# Substitutions in a minibinder against an immunity protein 30 domain

Target, an Immunity protein 30 domain-containing protein from Bacillota (possibly one domain of it): MEKGLNELISKLEKSVSSDNFSDIAYDVIEEIEEREDAFEAIQSILIIMEKNKSVDFGKPGPLVHFVEKFYKNGYEEKLVDSLKRFPTQHTVWMLNRIINGCQGDRKMYFIKVLDDVIAFPNLDSEVLSLANHFKSLHQ

Starting minibinder, 77 residues: MPPLLPRFRTPAEFIAFAERLIRKEFAREERRKNRKRAGLSLADLIDDDEEEEYFDPEFSRLYAPLFERYRRLRRRQ

A model of the two together, with the target as the first chain:
């Protein structure tokens, strides 16, 4: 684990409760993006969202903007892993963004991921409501 | 400017659409800064424009540099 990347992730997570979160997050993400190991931050950033399920990270906001840059370069797999660990309103919304951009078998695959979220044990009611809403848009 | 997405006929049409989205993103950031109550609401993730909102990697590639330019300009105020 690269020492500098861990420090950037720690700074990011520490800033979540700050009134200046958006500005701090964009600056930290800019530093992460300049690194050769930027891809390694995706899982850690998704875990920040999992640990802070009630925080408004934006729409999309700096964290989502960053991970979505890796679309078709490993992002989808990391998002699916996150949804298997602990679905949140943000990550379910991110999943729906992928579904909206897919067709055919690929779309069916991600809809199945959404079905697995709906069946997730002890799912927060807000997350379930959102997942059911998105499911209804794809029927 | 890179080639436009199929749904935009002119560069001005793309820029107008992107600027609307940029303004929404900045407005959301200001609400977070000024929020008296904590938390993400369901209504924040289900809005009137969701039919037009989807992940499009080609749009995102064009949008991201434009958004960053506007963000940097905003910080100088």
């Amino acid at each position: 684990m690269e020492k500098g990347l861990n420090e950037l992730i720690s700074k990011l997570e520490k800033s979540v409760s700050s009134d200046n979160f958006s500005d701090i997050a964009y600056d930290v993400i800019e530093e992460i993006e300049e690194r050769e190991d930027a891809f390694e931050a995706i899982q850690s950033i998704l875990i920040i969202m999992e640990k802070n399920k009630s925080v408004d990270f934006g729409k999309p906001g700096p964290l989502v903007h960053f991970v979505e840059k890796f679309y078709k370069n490993g992002y989808e797999e990391k998002l699916v892993d996150s949804l298997k660990r602990f679905p949140t309103q943000h990550t379910v919304w991110m999943l729906n963004r992928i579904i909206n951009g897919c067709q055919g078998d690929r779309k069916m695959y991600f809809i199945k991921v959404l079905d697995d979220v709906i069946a997730f044990p002890n799912l927060d009611s807000e997350v379930l409501s959102l997942a059911n809403h998105f499911k209804s848009l794809h029927q | 400017m890179p080639p436009l997405l199929p749904r935009f006929r002119t560069p001005a049409e793309f820029i107008a659409f992107a600027e609307r989205l940029i303004r929404k993103e900045f407005a959301r950031e200001e609400r977070r800064k000024n929020r008296k109550r904590a938390g993400l609401s369901l209504a924040d993730l289900i809005d009137d424009d969701e039919e037009e909102e989807y992940f499009d990697p080609e749009f995102s590639r064009l949008y991201a540099p434009l958004f960053e330019r506007y963000r940097r300009l905003r910080r100088r105020q």

The target's site combines aromatic and nonpolar side chains (Y26, W93, L130) with acidic ones (D23, D27, D56) and basic ones (K59, R97). Every structure and outcome here is computed, and none comes from a binding experiment.

Each mutant is built on the current lead, initially the starting design, and compared with it. All substitutions are in the binder.

## E25K

Binder E25, in helix 1, hydrogen-bonds to target Y26, H65 and the G61 backbone. What does reversing its charge do?

The mutant ranks lower and is dropped. Its placement on the target is uncertain, probably because lysine cannot accept hydrogen bonds as glutamate does.

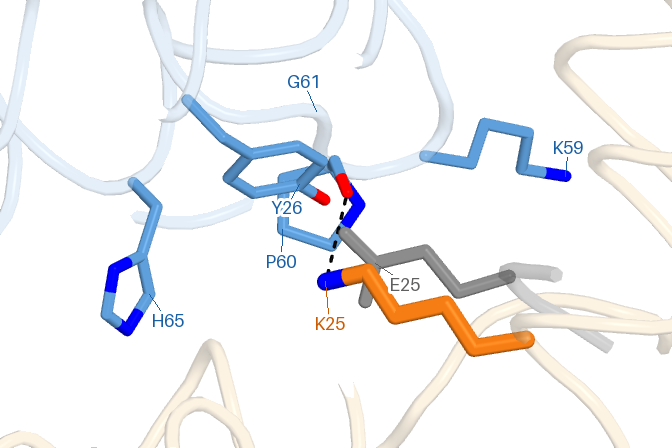
E25K, with the old side chain gray, the new one orange, and target Y26, K59, P60, G61 and H65 blue. These views use one predicted model apiece and draw its polar contacts as dashes; the text counts only contacts that most of the models share.

## L42F+I46Y

Binder loop residues L42 and I46 rest against target L130, and I46 also meets H133. How do aromatic replacements fare?

They rank far lower and are discarded. No reliable binding arrangement emerges. The rings may be too bulky, though neither substitution is tested alone.

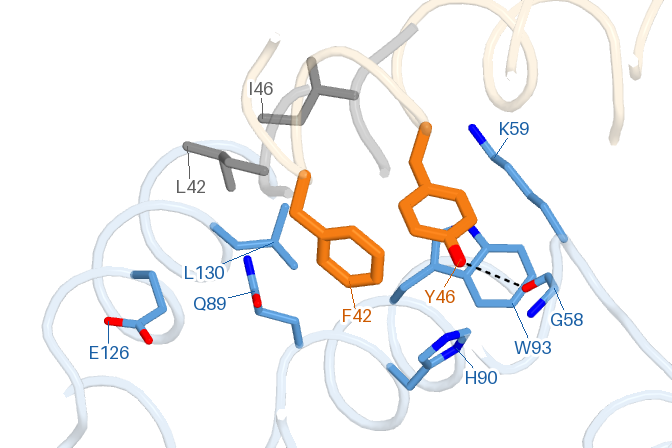
L42F+I46Y near target K59, Q89, H90, W93 and L130.

## A38T

Binder loop residue A38 has no lasting contact with the target. Does threonine make a difference?

It ranks higher, and this mutant becomes the current lead. T38 only grazes target S54. Farther off, binder D56 gains contact with target G101 and binder P57 with target R97 and I98, while binder F55 leaves target E68 and Y71. The branched side chain may change how the loop settles.

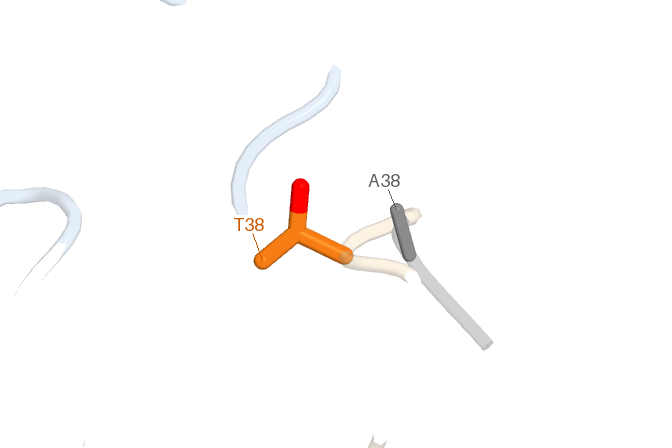
A38T, with no target residue near enough to draw.

## D48I+F55D

In the binder's loops, D48 has no consistent partner, while F55 lies against target R97. What follows when the first turns nonpolar and the second acidic?

The pair ranks far lower, with no dependable pose, and is not kept. Losing nonpolar bulk at 55 could be responsible, as could an exposed isoleucine at 48.

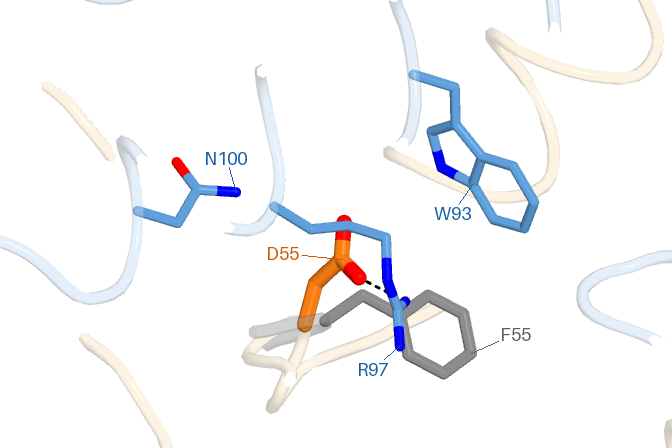
F55D beside target W93, R97 and N100.

## D44A

Binder loop residue D44 sits near the like-charged target D56, and its backbone hydrogen-bonds to target K59. What does removing the charge do?

The ranking hardly moves, so the current lead stays. A44 only brushes target K59, and binder L40 loses contact with target Q89. These losses may offset any relief from repulsion.

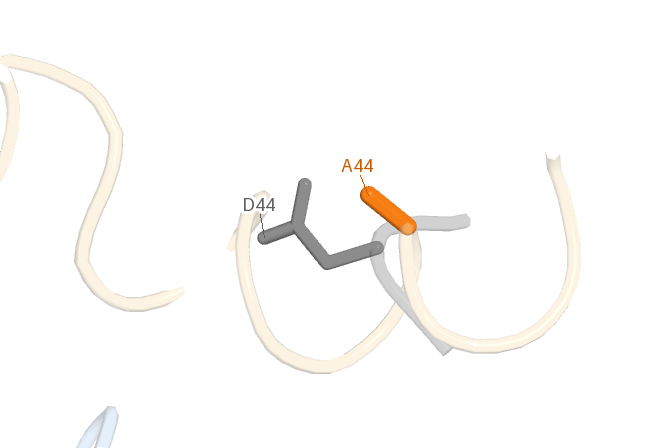
D44A, with no target residue within drawing range.

## F67D

Binder F67, in helix 3, leans on target Y26. How does aspartate compare?

It ranks far lower and is rejected. The complex cannot be modelled with confidence, plausibly because a short, charged side chain cannot provide nonpolar cover for this aromatic patch.

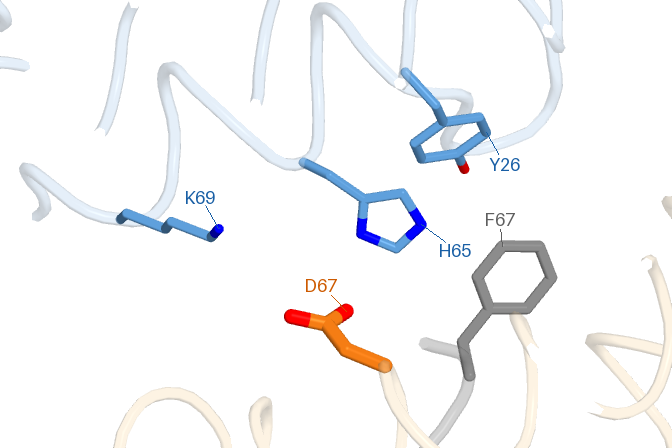
F67D laid onto the earlier design's pose, with target Y26, H65 and K69.

## R61D

From helix 3, binder R61 hydrogen-bonds to the backbone of target Y71. What happens with an acid here?

The mutant ranks far lower and is set aside, its position on the target unresolved. Aspartate's side chain cannot donate a hydrogen bond to a backbone carbonyl, which may explain the drop.

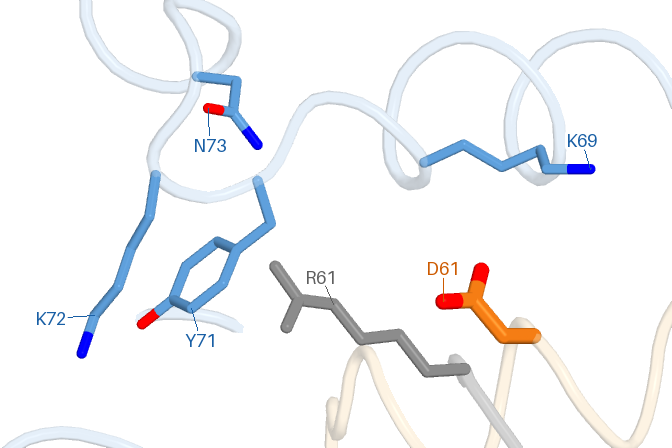
R61D near target K69, Y71, K72 and N73.

## G39T+D44W

In the binder loop, G39 skims target S54, while D44 lies near target D56 and bonds to K59 through its backbone. What comes of enlarging both?

This mutant ranks far below the current lead, which stays. No trustworthy pose is found. Lost glycine flexibility or tryptophan's bulk could be the cause; losing the charge alone is tolerated in D44A.

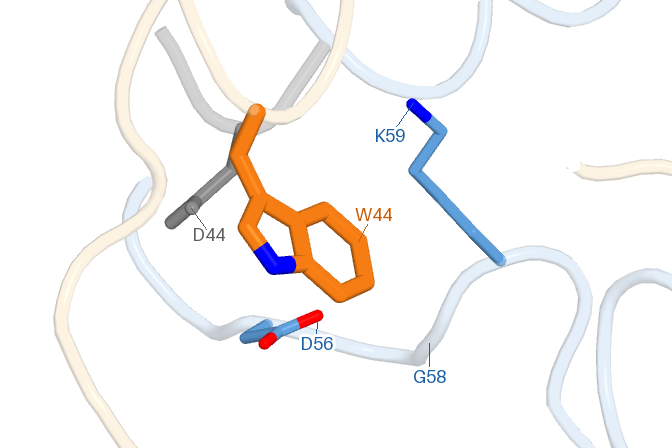
D44W beside target D56, G58 and K59.

## E68K

Binder E68, in helix 3, makes only glancing contact with target Y26. How does lysine fare?

It ranks lower and is not kept. K68 forms a salt bridge with target E30, and some contacts appear elsewhere, but binder E25 loses its hydrogen bond to target Y26 and its packing against K59 and P60. That disturbance may outweigh the new ion pair.

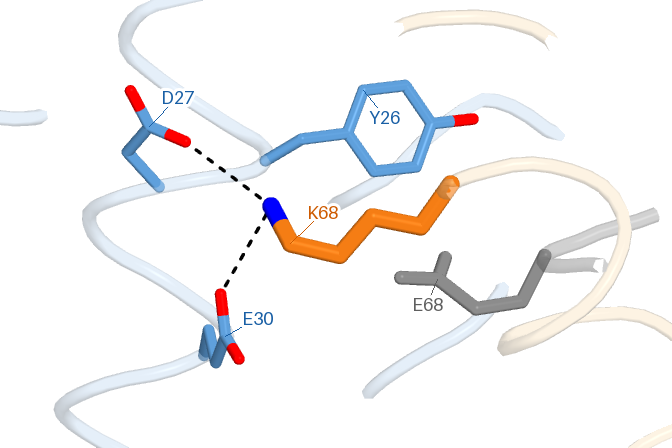
E68K with target Y26, D27 and E30.

## L40V

Binder loop residue L40 pairs backbone to backbone with target S54 and nestles against D56, Q89 and H90. Does a shorter side chain matter?

The mutant ranks about the same, and leucine stays. V40 keeps those contacts and adds a backbone hydrogen bond to target Q89, while binder R61 loses its bond to target Y71. Either aliphatic side chain seems to fit.

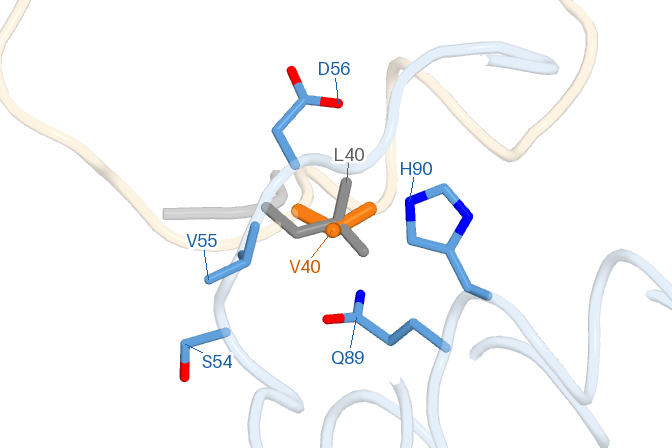
L40V among target S54, V55, D56, Q89 and H90.

## R61Q

Binder R61 still bonds to the backbone of target Y71. What does neutral glutamine do?

It ranks higher, giving a new current lead. Q61 hydrogen-bonds to the backbone of target K69 instead. Like arginine and unlike aspartate, glutamine can donate to a carbonyl, and its lack of charge may suit the neighboring target lysines.

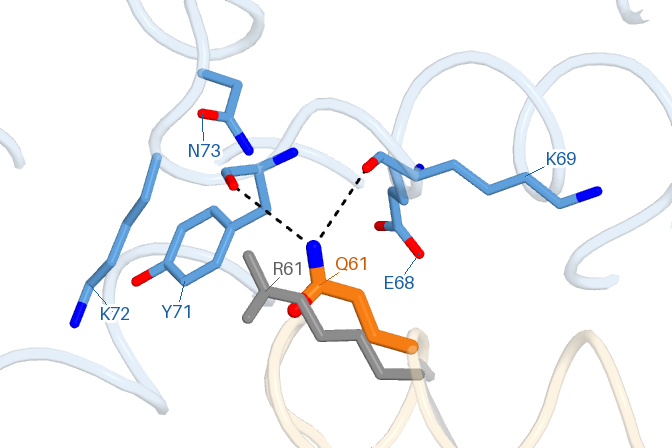
R61Q near target E68, K69, Y71 and K72.

## F55L+F67L

Binder F55 hydrogen-bonds through its backbone to target N100, and binder F67 rests on target Y26. What if both become leucine?

Together they rank higher, and both join the current lead. L55 keeps the backbone bond, while L67 settles against target H65. New hydrogen bonds link binder E29 to target Y26 and binder E53 to target H133, although binder S60, Q61 and Y63 lose earlier contacts. Smaller nonpolar side chains may let the binder seat better, but neither substitution can be credited alone.

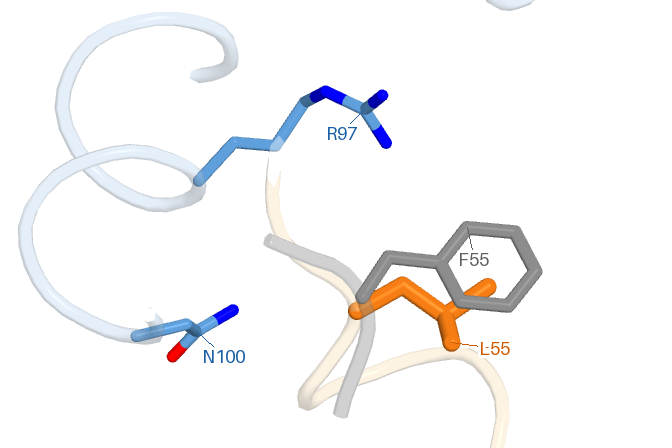
F55L beside target R97 and N100.

## P6L+P65E

Neither binder P6, in the opening loop, nor P65, in helix 3, steadily touches the target. What does replacing both prolines do?

The result ranks far lower and is discarded. The new residues also lack steady contacts, yet the pose shifts. Binder E25 loses its bond to target G61, and binder E29 loses its bond to target Y26 and approaches the like-charged D23. One or both prolines may help set the binder's shape.

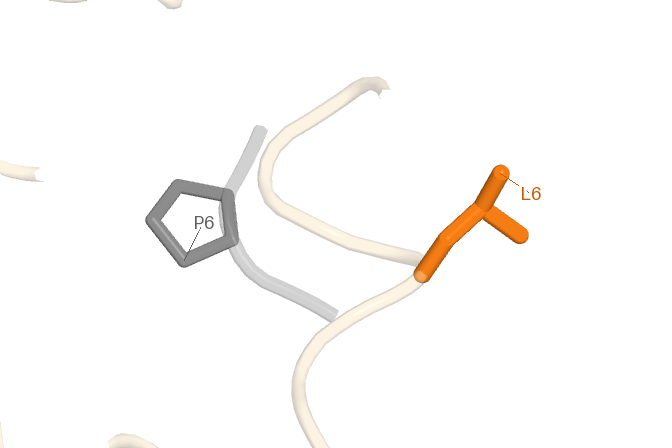
P6L, with the old binder laid onto the new pose and no target residue close enough to draw.

## E53N

Binder E53, in helix 2, hydrogen-bonds to target H133, touches L137 and bonds through its backbone to N100. How does asparagine compare?

The two rank about level, so glutamate stays. N53 retains only the backbone bond, suggesting that the side-chain contacts add little.

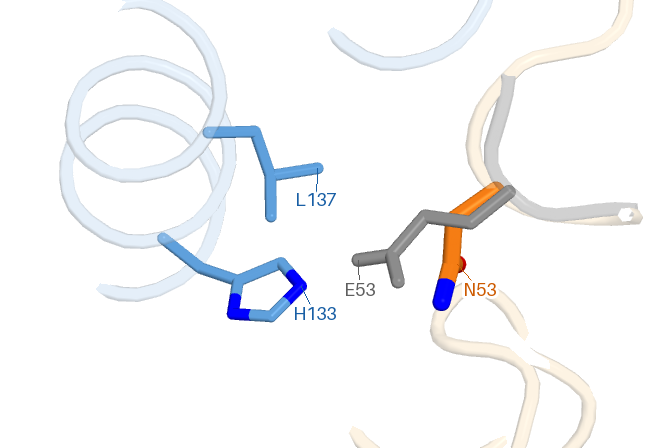
E53N with target H133 and L137.

## L4A

Binder L4, in the opening loop, has no regular target partner. What does trimming it do?

The ranking is essentially unchanged, as is the current lead. A4 likewise finds no partner, and binder E29 loses its packing against target Y26 at no apparent cost.

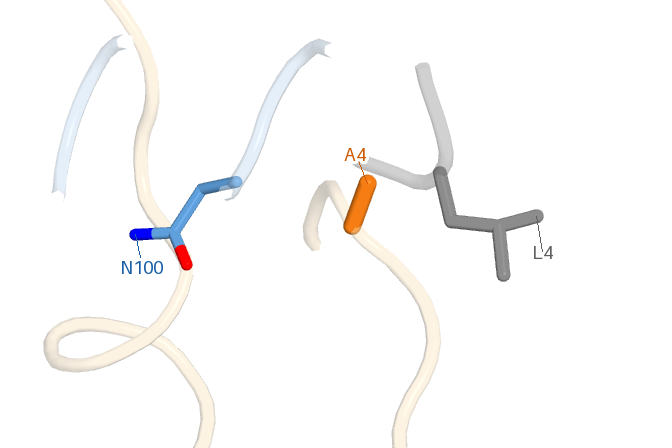
L4A with target N100.

## S60M

Binder S60, in helix 3, hydrogen-bonds to target R97. How does methionine fare?

Methionine ranks lower, so serine remains. M60 merely brushes target E68, while binder Q61 loses its bond to that residue's backbone and binder E29 its packing against target Y26. A small polar side chain probably fits here better than a long nonpolar one.

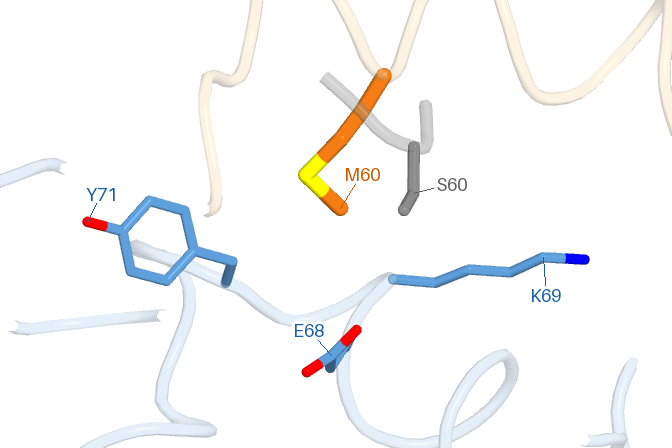
S60M, with the old binder laid onto the new pose, near target E68, K69 and Y71.

## L5A

Binder loop residue L5 makes no persistent target contact. Does alanine change anything?

The mutant ranks alongside the current lead and is not adopted. A5 also lacks steady contact, which probably explains the tolerance, although binder E29 again loses its packing against target Y26.

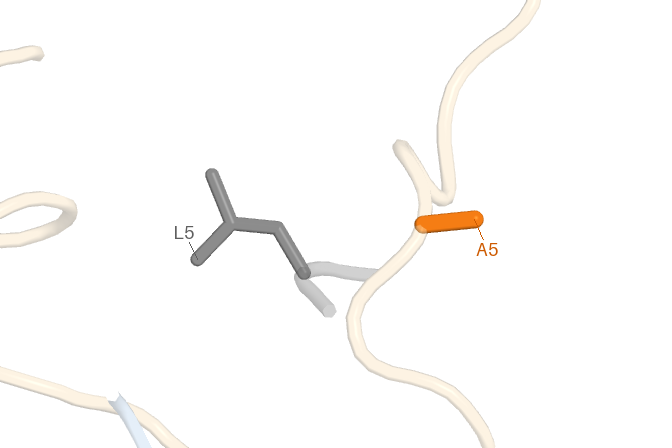
L5A, with the old binder laid onto the new pose and no target residue in drawing range.

## E52L+E53N

In helix 2, binder E52 has no stable target contact, while E53 meets target N100, H133 and L137. What happens when both change?

The combination ranks lower and is dropped. L52 lies against target K59 and bonds through its backbone to R97, N53 keeps only its bond to target N100, and binder L45 leaves target H90. Since E53N alone is neutral, E52L or the pairing is the likely cause, perhaps through lost negative charge near basic target residues.

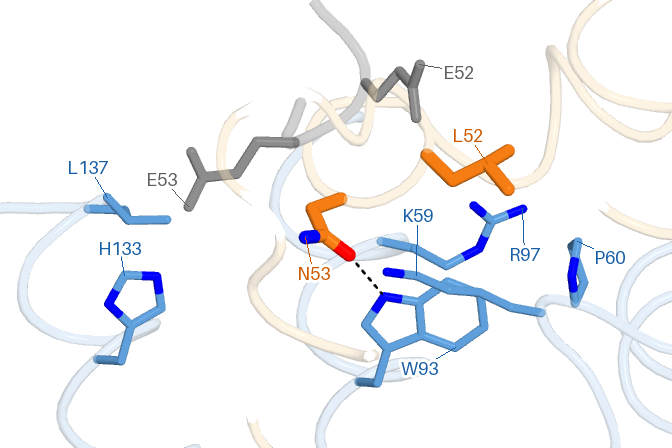
E52L+E53N among target K59, P60, W93, R97, H133 and L137.

## The final design

The best design carries A38T+F55L+R61Q+F67L: MPPLLPRFRTPAEFIAFAERLIRKEFAREERRKNRKRTGLSLADLIDDDEEEEYLDPEFSQLYAPLLERYRRLRRRQ

It ranks far higher than the starting design, and its interface is predicted with confidence.

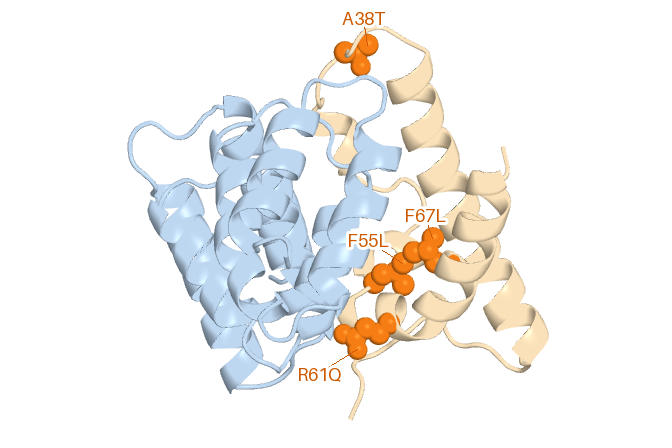
The whole final complex, with the target pale blue, the binder pale orange and side chains that differ from the start as orange spheres.

## What this target wants from a binder

In helix 1, the predictions favor a hydrogen-bond acceptor at binder position 25, facing target Y26, H65 and G61. Salt bridges join binder R28, K33, D47 and R75 to target D56, D23, K59 and D27, respectively, though no mutant tests them.

In the long loop, the models favor aliphatic side chains at binder positions 40, 42 and 46, which along with L45 cover the target surface around Q89, W93 and L130. Threonine is preferred to alanine at 38. Further along the binder, the favored choices are a small polar residue at 60, a neutral hydrogen-bond donor at 61, and leucines together at 55 and 67.

The predictions disfavor lysine at binder positions 25 or 68, aspartate at 61 or 67, and methionine at 60. As pairs, they also disfavor aromatics at 42 and 46, added bulk at 39 and 44, D48I+F55D, E52L+E53N and P6L+P65E. A new contact does not ensure a higher rank, so each substitution is best judged by its predicted effect across the whole interface.